# Side-chain replacements in a minibinder against a Saccharothrix DUF4189 protein

The target was a DUF4189 domain-containing protein from Saccharothrix.

Target sequence: MELVVGEGVGRIRTSGASGPNIFELTIASSGARIDASSLQCVDAEVAVCLVRGEVRGEVLGEVLVRRSGAWSRAQVPYLASGAYLALQDVNKDTVADVVAVQRACQAGADCSRWFAQVFSLTGGGGELGCTPVVRSAESLPGWPTVTPDPSDLRQCGA

Starting binder sequence: QSELDKLYEERRKIIEELAKKYNLNLKVFYNMLRIMYAAPPDMGKEEFKKLLEEFIEEYKKKQ

Modelled complex:
């Protein structure tokens, strides 16, 4: 897996049983800043790579998944409005999940509310759930690394 | 750059207005933000709003 970045464009070059593929990074065209430290991969039978880029105080993520030797790119990028986006196997199914920290500003409330939203990359990419809302980032599970346990998750938006 | 910033500020305003109008929860709100970043930058304001309204309608059908 090789990340190639230049002049507002980003590409990731994969290798596998089907030969190399090149994926255009849609987050780069949205203005996300990407460099060599942006890439996080979890190498497993189902491999997952996340490319992170900062844009306007938020983090966008491009996800690539390798199944049966073939890479595919998630159609829609992930967003962390609380500037934390990472891979973790939260539900212990050996496939890394996406952990996105969000700031809960939607209801016109102040932006001092925080939660983590967790997405599975198994099947259709469904949402596993959200942690309870807290008043500071430091109260998120496992801070300064956000590591929710499955028992921390509940239906998002409750 | 500054034109891209202006585009996303305008789109975010549309999302906030729709979230208020339809009293949408945080799950729907953050999915609309993901759609904003997936949508082509040359999509017009009215077409973008229609895209979000279609997404909102689909969400409501699943409830």
């Amino acid at each position: 897996m090789e990340l190639v970045v230049g002049e507002g464009v980003g590409r990731i070059r994969t290798s596998g049983a089907s030969g190399p593929n090149i994926f255009e990074l849609t987050i780069a065209s949205s203005g996300a800043r990407i460099d060599a430290s942006s890439l996080q991969c979890v190498d497993a039978e189902v491999a997952v790579c996340l490319v992170r880029g900062e844009v306007r105080g938020e983090v966008l993520g491009e996800v690539l998944v390798r199944r049966s030797g073939a890479w595919s790119r998630a159609q829609v990028p992930y967003l962390a409005s609380g500037a934390y986006l990472a891979l973790q196997d939260v539900n212990k199914d050996t496939v890394a999940d996406v952990v996105a920290v969000q700031r809960a500003c939607q209801a016109g409330a102040d932006c001092s509310r925080w939660f983590a939203q967790v997405f599975s990359l198994t099947g259709g990419g469904g949402e596993l759930g959200c942690t309870p809302v807290v008043r500071s980032a430091e109260s998120l599970p496992g801070w300064p690394t956000v590591t929710p346990d499955p028992s921390d998750l509940r239906q998002c938006g409750a | 750059q500054s034109e891209l910033d202006k585009l996303y500020e305008e789109r975010r305003k549309i999302i906030e207005e729709l979230a208020k109008k339809y009293n949408l929860n945080l799950k729907v709100f953050y999915n609309m933000l993901r759609i904003m970043y997936a949508a082509p930058p040359d999509m017009g304001k009215e077409e973008f709003k229609k895209l979000l309204e279609e997404f909102i309608e689909e969400y409501k059908k699943k409830q």

None of these binders was made or assayed; all structures and binding effects are predictions.

## The loop after helix 2

Mutant 1 put aspartate in place of the binder's Asn31 and lysine in place of Pro41, and was predicted to outperform the starting design. Position 31 had no steady target contact before or after. Lys41, unlike proline, grazed target Ser29 and Ser30, while binder Leu26 lost its packing against target Gln106. These small shifts did not clearly explain the gain. Both replacements were kept in the running best.

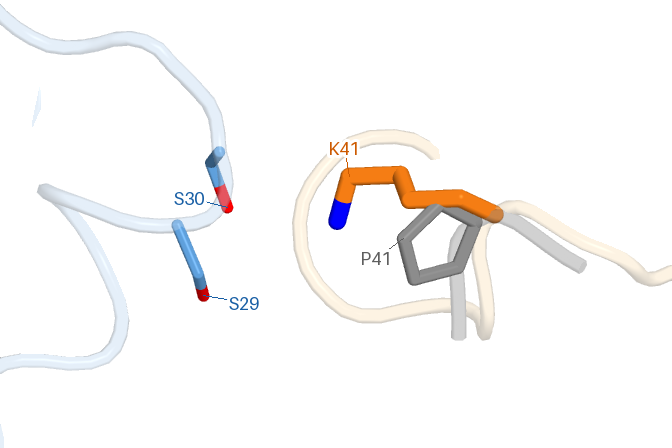
Lysine (orange) in place of Pro41 (gray), with target Ser29 and Ser30 in blue. Each close-up shows one of several predicted models, with close polar atoms joined by dashes; the description keeps to bonds found in a majority of the models.

## Along helix 2

Bottom line on mutant 2, with phenylalanine in place of Leu33 and glutamine in place of Arg34: much poorer predicted binding. Leu33 had rested against target Leu79, while Arg34 had lain along target Val76 and Tyr78 and hydrogen-bonded to the Pro77 backbone. No reliable binding arrangement emerged, perhaps because glutamine lacked arginine's reach or the ring crowded the site.

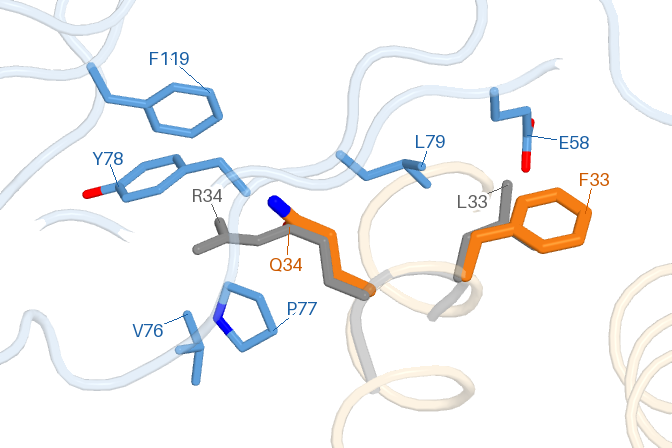
Phenylalanine in place of Leu33 and glutamine in place of Arg34, with target Val76 through Leu79.

With histidine in place of Asn25, glutamate in place of Leu26 and lysine in place of Tyr37, mutant 3's predicted grip loosened. Leu26 had touched target Ala104, and Tyr37 had covered target Val55, Leu60 and Leu79. Charges plausibly suited these nonpolar spots poorly, though the mutant's placement was too uncertain to tell.

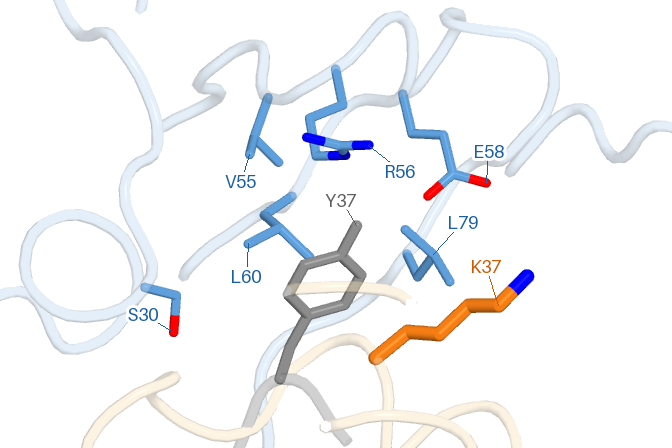
Lysine in place of Tyr37, with target Val55, Glu58, Leu60 and Leu79.

Checked in silico, mutant 4, with phenylalanine in place of Leu26 and tryptophan in place of Tyr37, looked like a downgrade. The same nonpolar spots were offered larger, uncharged side chains, yet no dependable complex resulted. Fit may have mattered as well as hydrophobicity. Mutant 1 remained the running best.

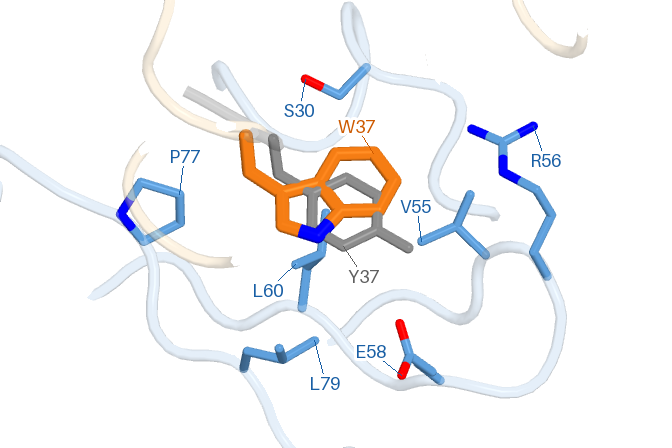
Tryptophan in place of Tyr37, with target Ser30, Val55, Leu60 and Leu79.

For mutant 5, with serine in place of Leu26, isoleucine in place of Leu52 and lysine in place of Glu54, the interface was predicted to bind far better. Where leucine had packed against target Ala104 alone, serine also met Cys105 and Phe115 and hydrogen-bonded to the Cys105 backbone. Binder Leu4 and Tyr30 gained packing against target Ser30 and Leu79, respectively. A small hydroxyl reaching the backbone offered a likely explanation, though positions 52 and 54, on helix 3 without steady target contacts, could have helped indirectly. All three replacements were carried forward.

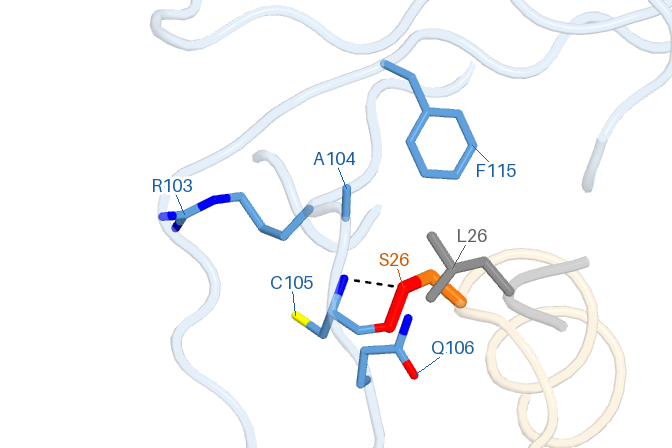
Serine in place of Leu26, with target Ala104, Cys105 and Phe115.

## Helices 1 and 2 and the adjoining loops

Affinity annotation for mutant 6, with aspartate in place of both Leu4 and Arg34: a steep predicted decline from the running best. Leu4 had contacted target Ser30, and Arg34 had spanned target Val76, Tyr78 and Phe119. The new contacts could not be assigned, but aspartate is short and cannot donate arginine's hydrogen bond to the target backbone.

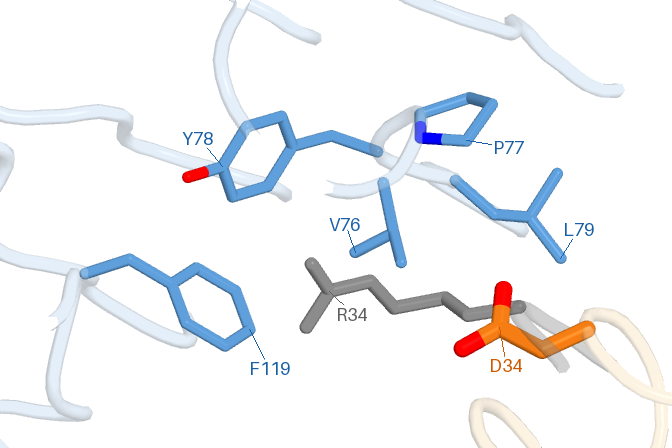
Aspartate in place of Arg34, with target Val76, Pro77, Tyr78 and Phe119.

Mutant 7 put alanine in place of Leu4, phenylalanine in place of Tyr30 and asparagine in place of Arg34, leaving the running best the better predicted binder by far. Tyr30 had hydrogen-bonded to target Ser81 and the Arg103 backbone, and phenylalanine lacks its hydroxyl. With two other contacting side chains shortened and no trustworthy complex, the blame could not be divided.

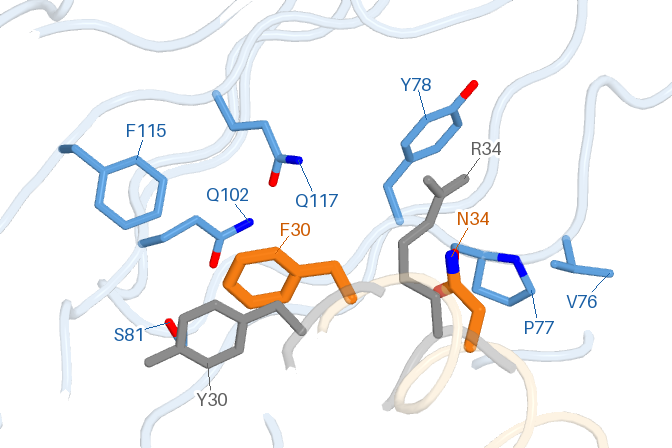
Phenylalanine in place of Tyr30 and asparagine in place of Arg34, with target Tyr78, Ser81 and Gln102.

Bottom line on mutant 8, with leucine in place of Ser26 and serine in place of Lys41: much poorer computed binding. Leucine touched target Ala104, Cys105, Gln106 and Phe115 but lost the backbone hydrogen bond. Ser41 gave up the bonds that lysine had by then formed with target Ser29. Packing apparently could not make up for these polar links.

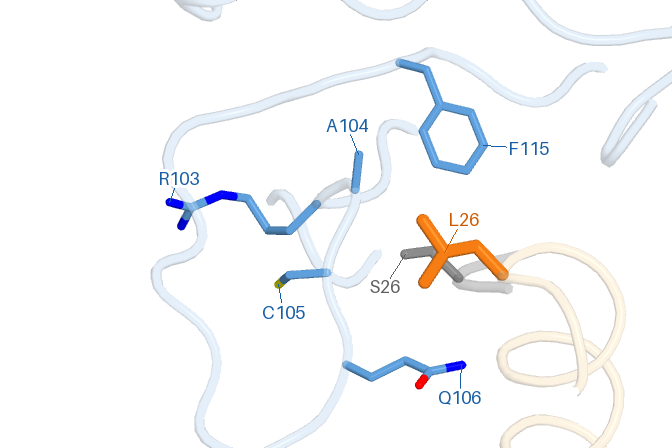
Leucine in place of Ser26, with target Ala104, Cys105, Gln106 and Phe115.

With methionine in place of Tyr8, phenylalanine in place of Arg12 and arginine in place of Lys41, mutant 9's modelled grip loosened sharply. Methionine preserved packing against target Ser30 and Arg56, but not the hydrogen bond to Ser30. Phe12 abandoned the salt bridge to target Glu58, and Arg41 only brushed target Ser29 despite retaining the charge. Any of these polar losses could have mattered.

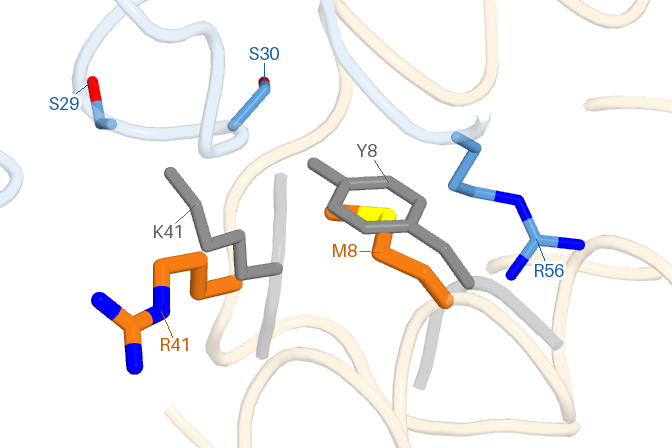
Methionine in place of Tyr8 and arginine in place of Lys41, with target Ser29, Ser30 and Arg56.

Checked in silico, mutant 10, with glutamine in place of both Arg12 and Tyr37, looked like a major downgrade. It found no convincing seat on the target. A neutral amide probably replaced neither arginine's charge opposite target Glu58 nor tyrosine's broad ring against target Leu60 and Leu79.

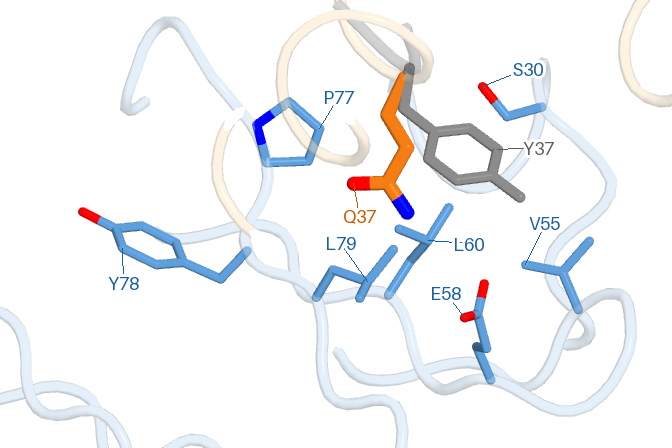
Glutamine in place of Tyr37, overlaid on the earlier design's pose, with target Ser30, Leu60 and Leu79.

For mutant 11, with asparagine in place of Arg12 and glutamate in place of Leu33, the interface was predicted to bind worse. Asn12 hydrogen-bonded to target Arg56, but the salt bridges from binder Arg12 to target Glu58 and from binder Asp5 to target Arg56 disappeared. Glu33 still touched target Leu79 while bringing negative charge close to Glu58, likely exchanging attraction for repulsion.

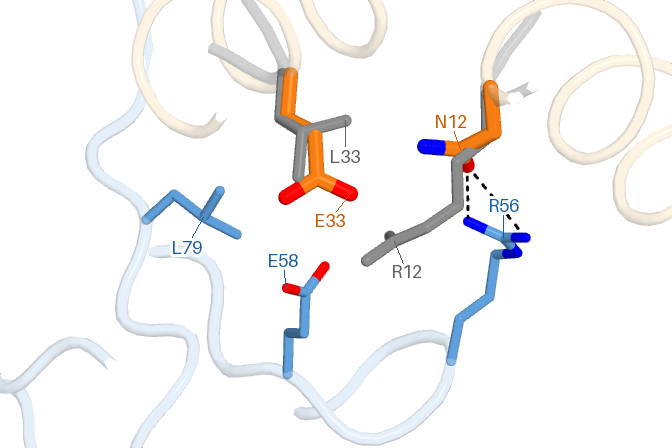
Asparagine in place of Arg12 and glutamate in place of Leu33, with target Arg56, Glu58 and Leu79.

Affinity annotation for mutant 12, with histidine in place of Arg12 and aspartate in place of Asn25: a large computed decline. Histidine, shorter and mostly neutral, merely skimmed target Arg56, and both helix 1 salt bridges vanished again. Position 25 stayed peripheral, making the helix 1 losses the likelier cause.

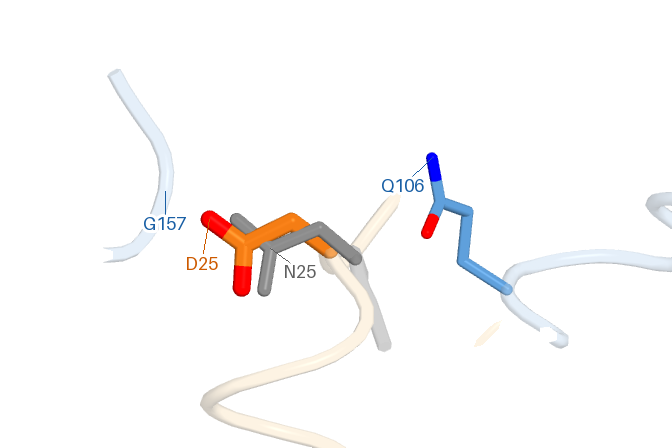
Aspartate in place of Asn25, with target Gln106 and Gly157.

Mutant 13 put phenylalanine in place of Tyr8, glutamine in place of Ala19 and proline in place of Ala38, and the running best was expected to remain much the better binder. Phe8 kept its packing but had no hydroxyl for target Ser30. Gln19 stayed marginal, and position 38 shifted from target Val76 to Pro77. Proline may also have distorted helix 2, since binder Arg34 lost contact with target Phe119 and binder Lys41 lost a bond to target Ser29.

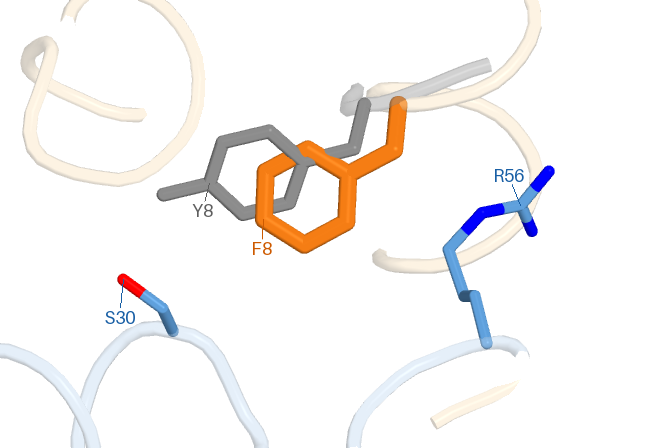
Phenylalanine in place of Tyr8, with target Ser30 and Arg56.

Bottom line on mutant 14, with glutamate in place of Tyr8 and asparagine in place of Asp31: far poorer predicted binding. Asp31 had by then formed a hydrogen bond to target Gln117, close to the like-charged Glu127. Any relief from removing that charge may have been outweighed by losing the Tyr8 ring, but the complex was too uncertain to confirm this.

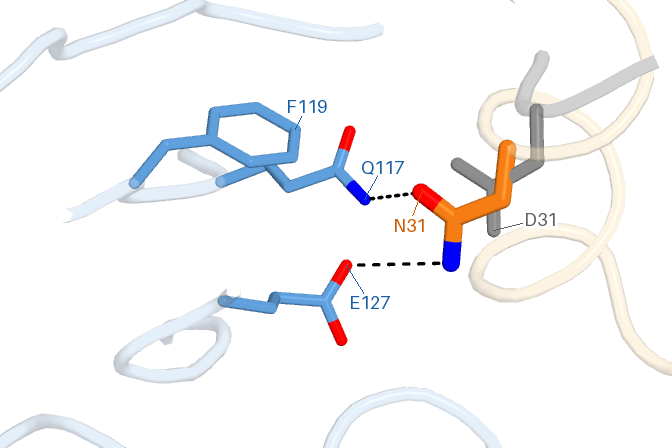
Asparagine in place of Asp31, with target Gln117, Phe119 and Glu127.

With glutamate in place of Tyr37 and arginine in place of Lys41, mutant 15's expected grip loosened greatly. Tyrosine had covered target Leu60 and Leu79 and hydrogen-bonded to Arg56, while lysine had engaged target Ser29. No clear binding mode remained; a carboxylate probably suited those leucines poorly.

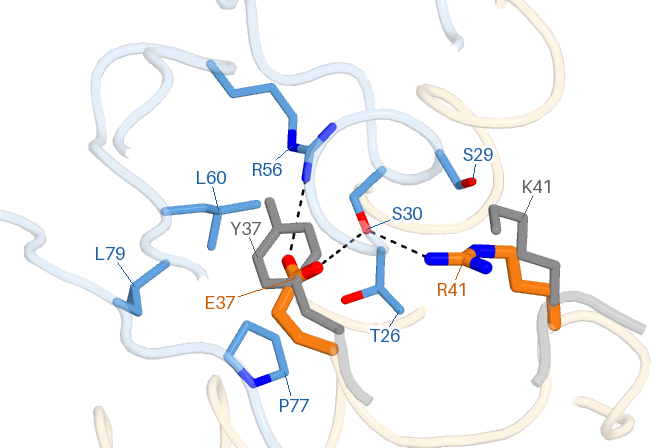
Glutamate in place of Tyr37 and arginine in place of Lys41, with target Ser29, Arg56, Leu60 and Leu79.

Checked in silico, mutant 16, with tyrosine in place of both Asp5 and Arg34, looked like a severe downgrade. It removed the acid paired with target Arg56 and the arginine bonded to the backbone of target Pro77. Rigid, neutral rings presumably filled neither role, although their positions could not be established.

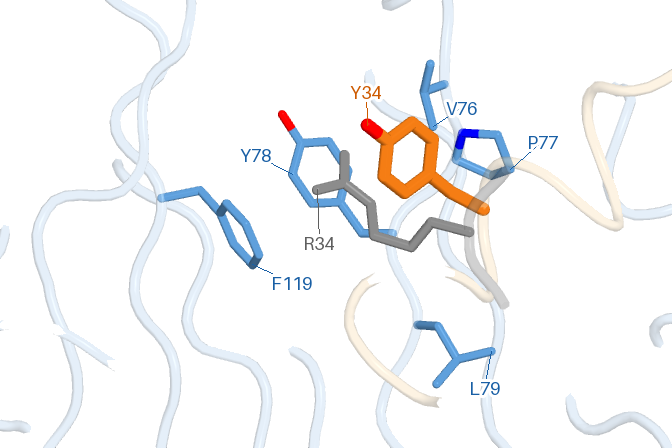
Tyrosine in place of Arg34, overlaid on the earlier design's pose, with target Val76, Pro77, Tyr78 and Phe119.

For mutant 17, with serine in place of Leu4 and valine in place of Tyr30, the modelled interface bound far worse. Ser4 fell away from target Ser30. Valine reached only target Gln102, whereas tyrosine had also contacted Leu79, Ser81 and Arg103, hydrogen-bonding to the latter two. That site seemed to need both length and a polar tip. Mutant 5 was still the running best.

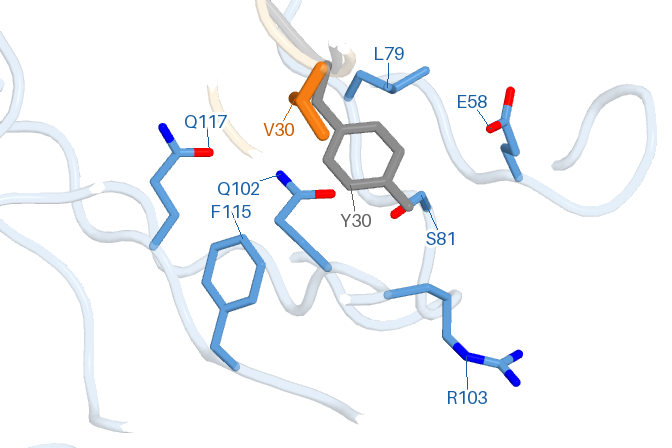
Valine in place of Tyr30, with target Leu79, Ser81, Gln102 and Arg103.

## The start of helix 2 and the outlying helix 3

Affinity annotation for mutant 18, with serine in place of Asn25 and leucine in place of Lys60: a predicted improvement over the running best. Asn25 had grazed target Cys105 and Gly157, and serine grazed only Gly157. Binder position 60 made no lasting contact either way, and binder Ser26 lost its packing against target Ala104. The contacts did not explain the gain. Both replacements were carried forward.

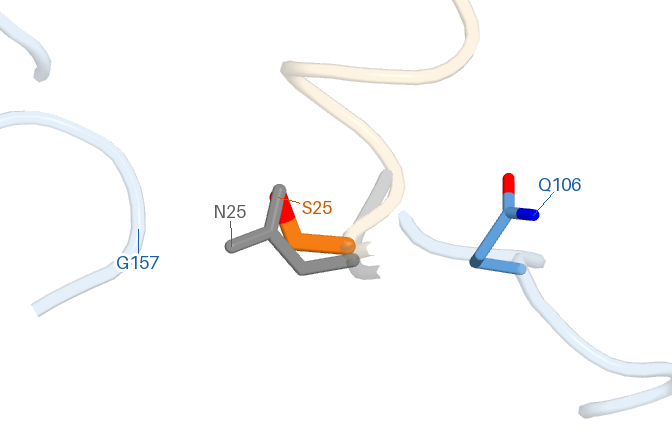
Serine in place of Asn25, with target Gln106 and Gly157.

Mutant 19 put tyrosine in place of Ser26 and glutamate in place of Lys54, leaving the running best far ahead in predicted binding. Tyrosine packed along target Ala104 through Gln106 and traded the Cys105 backbone bond for bonds to Gln106. Meanwhile, binder Lys27, Tyr37 and Lys41 lost packing against target Phe115, Leu79 and Ser29, respectively. The bulky ring may have unseated helix 2, though Glu54, off the interface, could also have contributed.

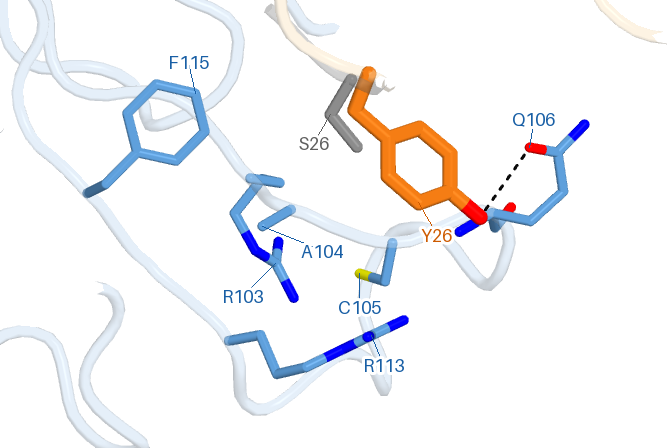
Tyrosine in place of Ser26, with target Ala104, Cys105, Gln106 and Phe115.

## The whole interface

The overall best was mutant 18, predicted to bind far better than the start through a confidently modelled interface. It carried the replacements Ser25, Ser26, Asp31, Lys41, Ile52, Lys54 and Leu60.

Final binder sequence: QSELDKLYEERRKIIEELAKKYNLSSKVFYDMLRIMYAAPKDMGKEEFKKLIEKFIEEYLKKQ

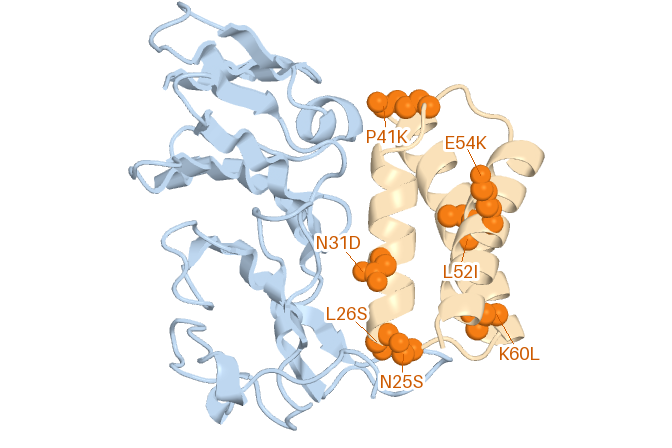
The final complex, with the target pale blue, the binder pale orange and side chains differing from the start as orange spheres.

Every mutant combined replacements, so preferences at single positions remained inferences. On binder helix 2, the predictions favored a small hydrogen-bonding serine at 26, beside the backbone of target Cys105, and tyrosines at 30 and 37 that combined ring packing with hydrogen bonds. They also favored leucine at 33 against target Leu79, and a long arginine at 34 that could cross target Val76 and Tyr78 and bond to the Pro77 backbone.

On binder helix 1, they favored Asp5 and Arg12 as charge partners for target Arg56 and Glu58, with Leu4 and Tyr8 against target Ser30. In the loop after helix 2, lysine at 41 engaged target Ser29 more fully than serine or arginine did.

The predictions argued against bulk at binder position 26, negative charge at 33, removal of the tyrosine hydroxyls at 8 and 30, and giving up Arg12, Arg34 or Tyr37.